Reading binder swaps against a Cruoricaptor ignavus lipoprotein

The target is a lipoprotein from Cruoricaptor ignavus, possibly just one of its domains.

Target sequence: MLGIFAASCAGDDDICLHSEGTPRLKMKFKDSAGRLATLDSLYISADYGGGTQAVVQAARVDSVLVPLRIDGSGSTLLEIRRRKAEMPARLQLQYAEQAEYVSPACGIRKLYRDVRYQLHPAAGARAAEPAQNEITDEIRTHLYITF

Starting minibinder: YYYPYEEMPEEFAKAAIRYLKRKGGKRAIRKFLRYFRRKLKYAKKRGNKFRVKNLKKIIKLFEKEIKA

Structure prediction before any mutation:
């Protein structure tokens, strides 16, 4: 019953059993006709506060999961391109970051509320279409990018 | 993914207190306070200064909530 509380109070050697942790941004892609698309290649970089670093390099990709910041900044900047050497599109996310209690063994996870997206087009990325304004799990797509 | 209480002790304590108030009020908070006090005793015996520091932060926040 409510023994989840009591079971979570075990000793220091407890292992956090896997459950849904901090969700990543789930992105899919559309073509000019609005159909779901598979990209031949995709490069995404993110600035997590220390400068831009590569986080996705994928081929024949129809969906990606991109981690967001967890430092309370309320913003994550992504750079998106389809070729290794081209001017990236910039996607700015803004949100309210929420800490959610999980258990003593697992600690907390982060959730993202009131999510807004601003796309600065480049590299053929023309539009950002939010499917939701929250990022609280990885089950349904959060954002579509039209190329 | 998950951020253990040692990594973000203040955020953990605040989130845990919010959850526990909904589940069982001060009774639930006292139960968790006893749990973290046992953890602190164990961390002190093992000489784990980092864990001791972070557990003290958590316990302080739980004690404050009980007195409020």
């Amino acid at each position: 019953m409510l023994g989840i509380f009591a079971a979570s109070c075990a000793g220091d050697d407890d292992i956090c059993l896997h459950s849904e942790g901090t969700p990543r941004l789930k992105m899919k892609f559309k073509d000019s006709a609005g159909r779901l698309a598979t990209l031949d290649s995709l490069y995404i970089s993110a600035d997590y506060g220390g400068g831009t670093q590569a986080v996705v390099q994928a081929a024949r990709v129809d969906s990606v999961l991109v981690p967001l910041r967890i430092d309370g900044s309320g913003s994550t900047l992504l750079e998106i391109r389809r070729r290794k050497a081209e001017m990236p599109a910039r996607l700015q996310l803004q949100y309210a970051e929420q800490a959610e209690y999980v258990s003593p063994a697992c600690g907390i996870r982060k959730l993202y509320r009131d999510v807004r997206y601003q796309l600065h087009p480049a590299a053929g990325a023309r539009a950002a279409e939010p499917a939701q304004n929250e990022i609280t799990d990885e089950i349904r797509t959060h954002l579509y990018i039209t190329f | 993914y998950y951020y253990p209480y040692e990594e973000m002790p203040e955020e953990f304590a605040k989130a845990a207190i919010r959850y526990l108030k909904r589940k069982g009020g001060k009774r639930a908070i006292r139960k968790f306070l006893r749990y973290f006090r046992r953890k602190l005793k164990y961390a002190k015996k093992r000489g784990n200064k980092f864990r001791v520091k972070n557990l003290k932060k958590i316990i302080k926040l739980f004690e404050k909530e009980i007195k409020a």

All structures here are computer models, and every binding outcome is predicted from them, not measured.

Would swapping the binder's Y to K at position 2, E to M at 11 and A to E at 15 be a step backward?

Prediction: Yes, binding worsens. Originally, Y2 rests against target C16, V102 and C106, E11 forms a salt bridge with target K110, and A15 meets target A99 and Y101. The mutant cannot be placed reliably, so the cause is uncertain.

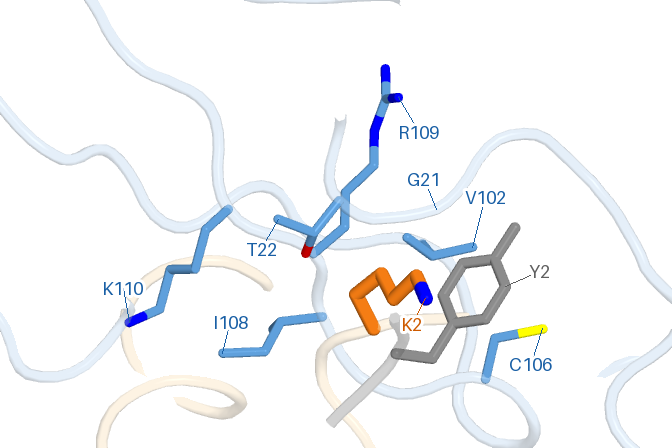
Y to K at position 2 on the earlier pose near target V102 and C106, with the old side chain gray, the new orange and the target blue. Each close-up shows one of several predicted models, with close polar atoms joined by dashes; some don't hold up in repeat predictions, and the text doesn't count them.

Keep, cut or indifferent: L to A at position 20 with K to F at 23?

Prediction: Indifferent; binding is about flat. Neither first-helix position holds a lasting target contact before or after, which may explain the tolerance. The starting design stays.

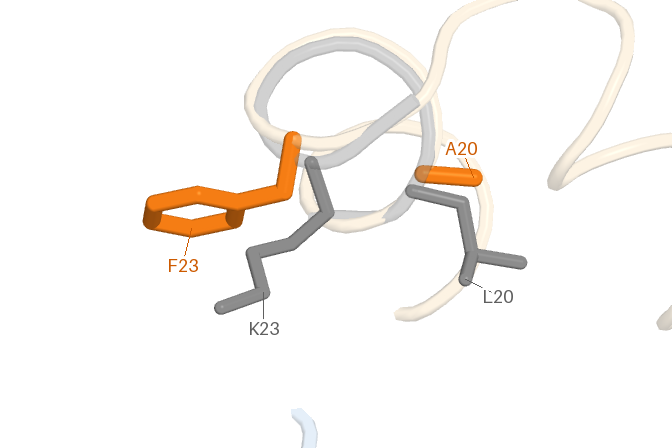
L to A at position 20 and K to F at 23, with no target residue close enough to draw.

What is the expected outcome of E to R at position 11 with F to Y at 32?

Prediction: Probably greatly diminished binding. No dependable pose emerges. Arginine would put a positive charge beside target K110, while tyrosine adds a polar hydroxyl where binder F32 meets target Y101 and P104. Either could hurt.

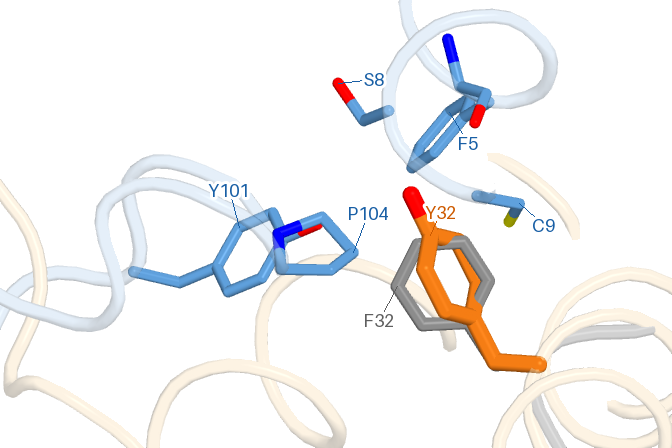
F to Y at position 32, overlaid on the earlier pose near target Y101 and P104.

Do Y to K at position 3, K to M at 31 and K to G at 39 strengthen, weaken or preserve binding?

Prediction: They weaken it, by this estimate, and leave the pose uncertain. Binder Y3 lies against target I70, I108 and K110, where lysine seems ill suited. Glycine forfeits binder K39's salt bridge to target D12, whereas binder K31 only grazes the target.

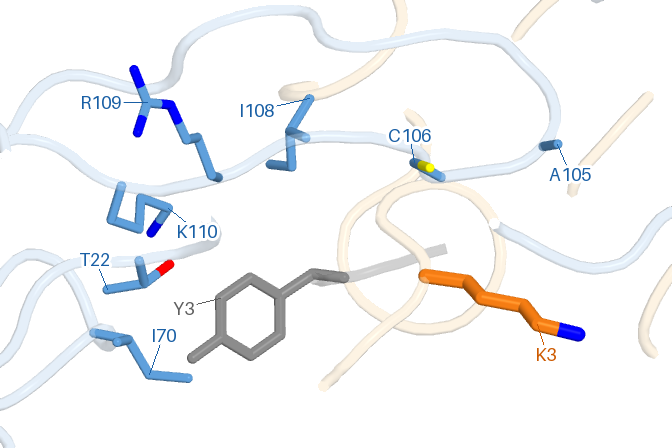
Y to K at position 3, overlaid on the earlier pose near target I70, I108 and K110.

Do Y to F at position 2, Y to I at 3 and M to R at 8 improve recognition of the target?

Prediction: Yes, greatly, making this the best design so far. Among these loop residues, F2 loses the hydrogen bonds to target S19 but keeps its other neighbours and adds target H18. I3 retains the side-chain contacts and the backbone hydrogen bond to target I108. R8 trades methionine's packing for a hydrogen bond to target I70's backbone, despite the like charge of target K110 nearby. The credit cannot be divided.

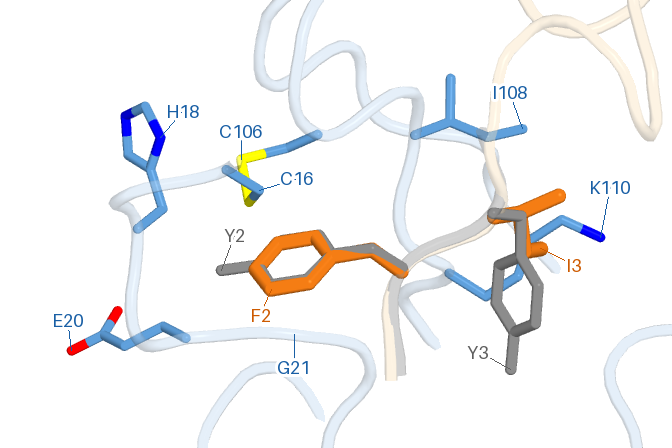
Y to F at position 2 and Y to I at 3, beside target C16, H18, C106 and I108.

Would I to D at position 3 with F to E at 12 set the binder back?

Prediction: Yes, binding worsens sharply, with no trustworthy pose. Binder I3 and F12 both cover target I108, and F12 also reaches target Y101 and P104. Burying acids on this largely nonpolar surface is probably costly.

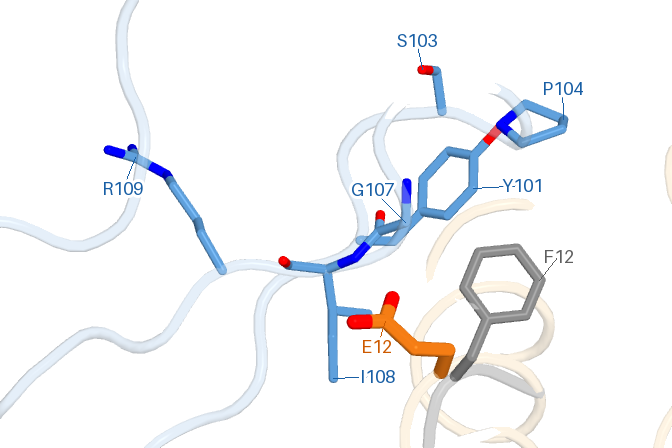
F to E at position 12, overlaid on the earlier pose near target Y101, P104 and I108.

What is your call on Y to L at position 19 with F to V at 32?

Prediction: Cut; binding is much worse. Both original rings lean on target Y101, and smaller side chains may leave it poorly covered, though the mutant has no reliable pose to confirm this.

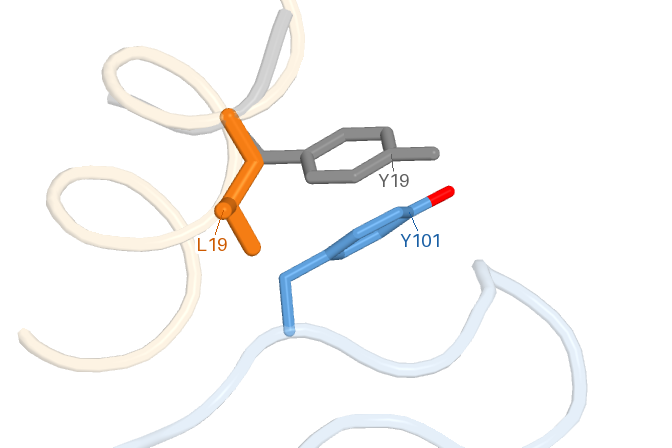
Y to L at position 19, overlaid on the earlier pose beside target Y101.

What should we expect from A to I at position 16 with F to L at 32?

Prediction: Probably much weaker binding. Binder I16 still meets target Y101, but L32 only brushes target Y101 and P104. Lost ring contact, crowding at 16, or both could be responsible.

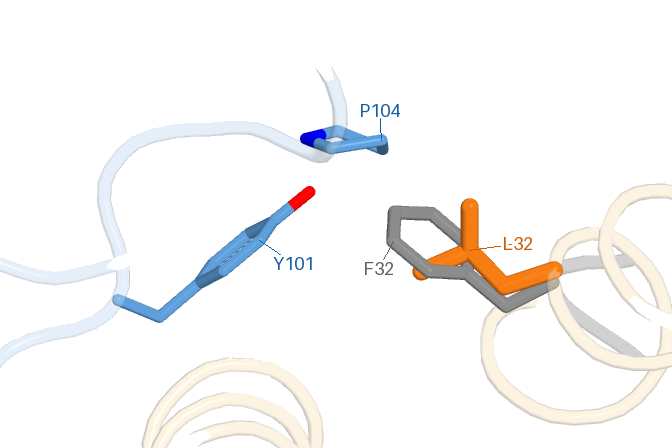
F to L at position 32, beside target Y101 and P104.

By your estimate, do Y to S at position 1 and P to K at 4 strengthen, weaken or preserve binding?

Prediction: They strengthen it, and both carry into the best design so far. Binder S1 gives up contact with target I70 but keeps the backbone hydrogen bonds to target T22. Where proline only skims the target, K4 hydrogen-bonds to target A105's backbone, a plausible contributor.

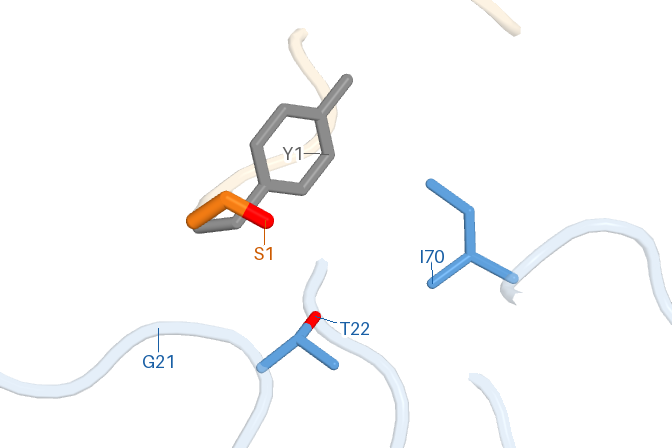
Y to S at position 1, near target G21, T22 and I70.

Does S to H at position 1 with R to W at 18 confer better recognition?

Prediction: No, recognition worsens. Binder H1 preserves the bonds to target T22. W18 loses arginine's hydrogen bond to target A99's backbone and finds no lasting replacement, making it the likelier culprit.

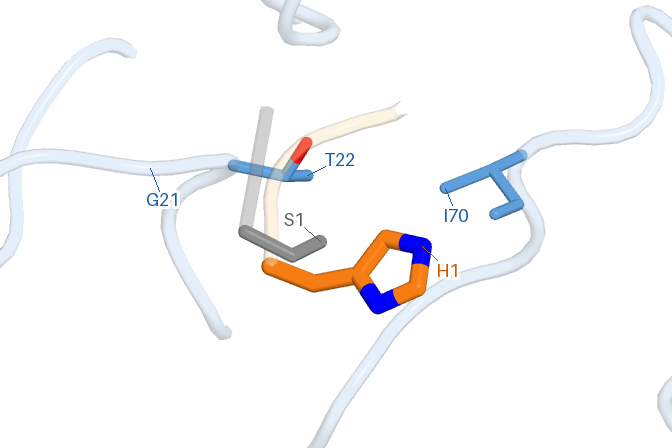
S to H at position 1, near target G21, T22 and I70.

Is E to F at position 11 with F to I at 32 a step backward?

Prediction: Yes, a large one. Binder F11 touches target I108 and K110 but cannot form the salt bridge, and I32 keeps target P104 while losing Y101. Binder R8's bond to target I70 also disappears. Nonpolar contact apparently does not make up for these losses.

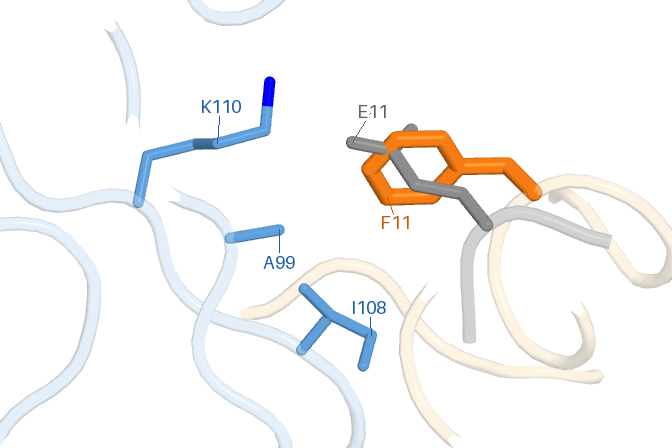
E to F at position 11, beside target A99, I108 and K110.

Would you keep, cut or shrug at S to H at position 1 with A to F at 16?

Prediction: Cut; binding falls steeply. Binder H1 again holds target T22, while F16 meets target Y101 and binder F32 loses it. The previous H1 mutant suffers less, suggesting that bulk at 16 is the problem.

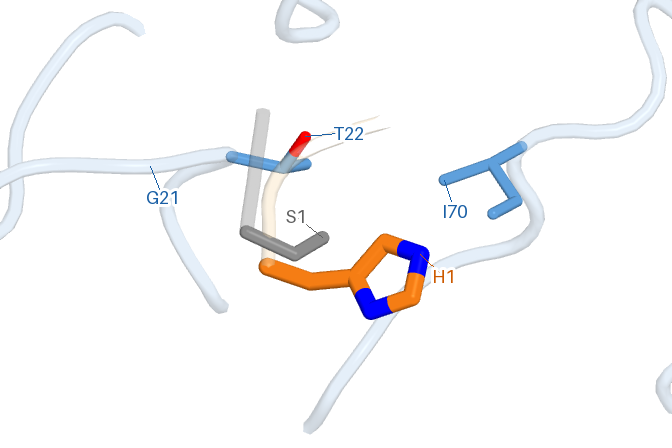
S to H at position 1, with target G21, T22 and I70.

What is the likely effect of L to H at position 20 with F to W at 36?

Prediction: Probably improved binding, so this becomes the best design so far. Binder H20 reaches target Y101, which leucine does not steadily do, and second-helix W36 settles against target P104, which phenylalanine only grazes. These ring contacts may outweigh binder F32's fading contact with target Y101.

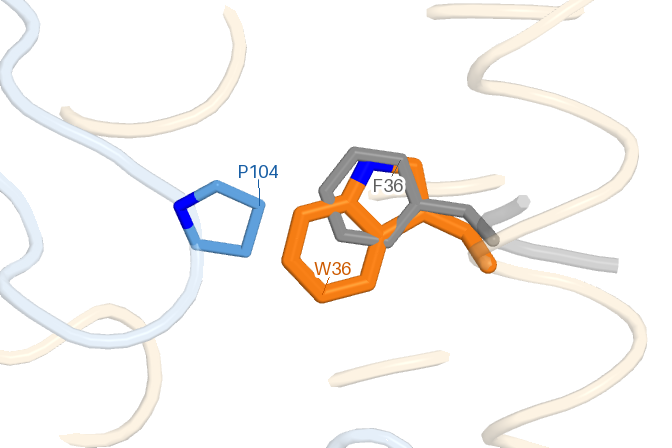
F to W at position 36, beside target P104.

Is binding strengthened, weakened or preserved by F to W at position 12 with F to Y at 32?

Prediction: Greatly weakened, by this estimate. Binder W12 keeps target Y101 and G107 but loses P104 and I108, and Y32 loses even phenylalanine's faint contact. The larger rings seem to fit poorly, despite new polar contacts elsewhere.

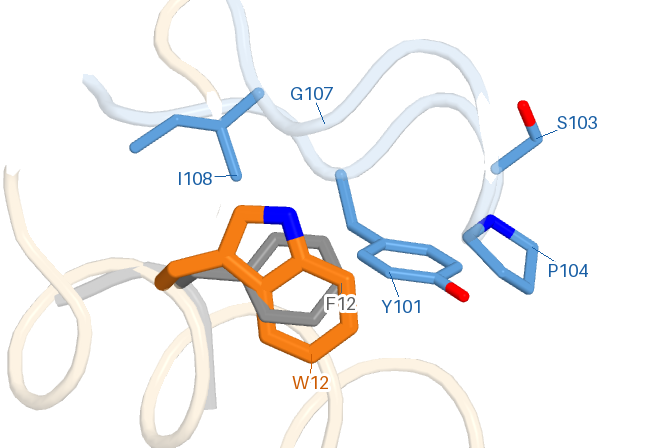
F to W at position 12, near target Y101, P104 and I108.

Does S to V at position 1 with K to R at 39 sharpen recognition?

Prediction: No; recognition is essentially unaffected, and neither swap is kept. Binder V1 maintains the backbone bonds to target T22. Like lysine, R39 bonds to target G11's backbone and pairs with target D12, so the chemistry is largely conserved.

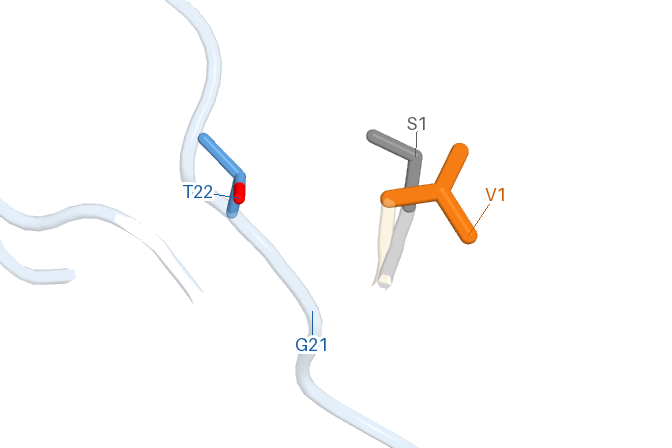
S to V at position 1, beside target G21 and T22.

Would F to V at position 12 with Y to W at 35 cost this binder ground?

Prediction: Yes, binding worsens. Binder W35 keeps tyrosine's contact with target P104, but V12 appears too short, retaining target G107 and I108 while losing Y101 and P104. Binder K4 and H20 also lose their hold on target A105 and Y101, respectively.

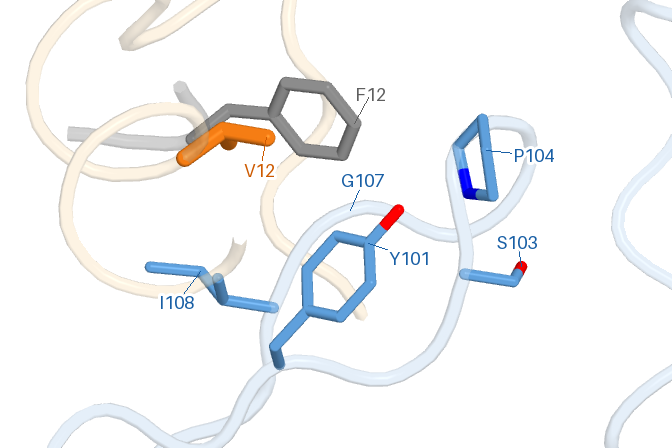
F to V at position 12, near target Y101, P104 and I108.

Keep, cut or indifferent: R to Q at position 8, A to L at 16 and R to F at 38?

Prediction: Cut; binding is far worse and the pose unresolved. Binder R38 has no lasting target contact to lose. Glutamine may miss R8's bond to target I70, and leucine may crowd target Y101, as suspected for other large residues at 16.

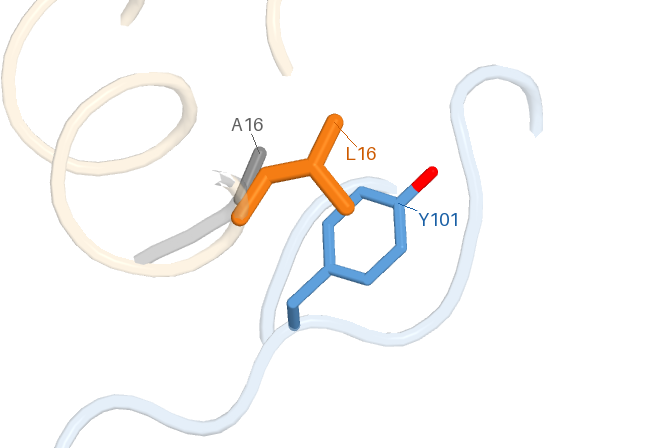
A to L at position 16, overlaid on the earlier pose beside target Y101.

The best design overall carries S1, F2, I3, K4, R8, H20 and W36, and is predicted to bind far better than the start.

Final sequence: SFIKYEERPEEFAKAAIRYHKRKGGKRAIRKFLRYWRRKLKYAKKRGNKFRVKNLKKIIKLFEKEIKA

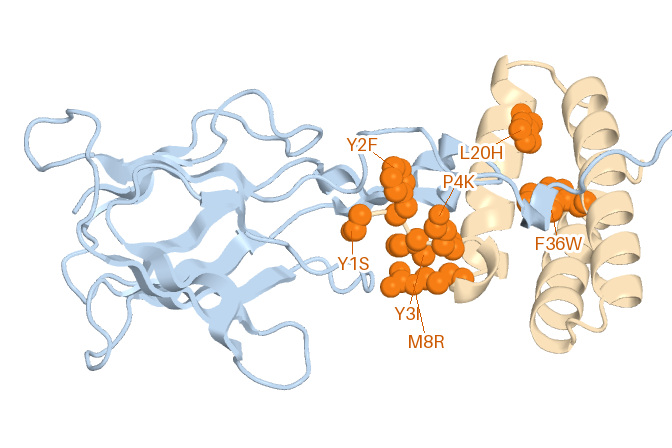
The final complex, with the target pale blue, the binder pale orange and the changed side chains as orange spheres.

The predictions favor an opening loop that makes backbone hydrogen bonds to target T22 and I108, with nonpolar F2 against target V102 and C106 and I3 against target I70 and I108. Position 1 bonds through its backbone and accepts some variety. Binder K4, R8 and R18 supply long hydrogen-bond donors to the target backbone, while an acid at 11 complements target K110 and a base at 39 complements target D12.

Around target Y101 and P104, they favor rings at binder positions 12, 19, 20, 35 and 36, with small alanines at 15 and 16. Phenylalanine looks safest at 12 and 32, although F32 ends with little direct contact, so its role remains unclear. Every mutant that replaces either phenylalanine, enlarges A16, removes E11 or puts a charge at 2 or 3 is predicted to bind worse. Those swaps always come with others, but they are the ones these predictions advise avoiding.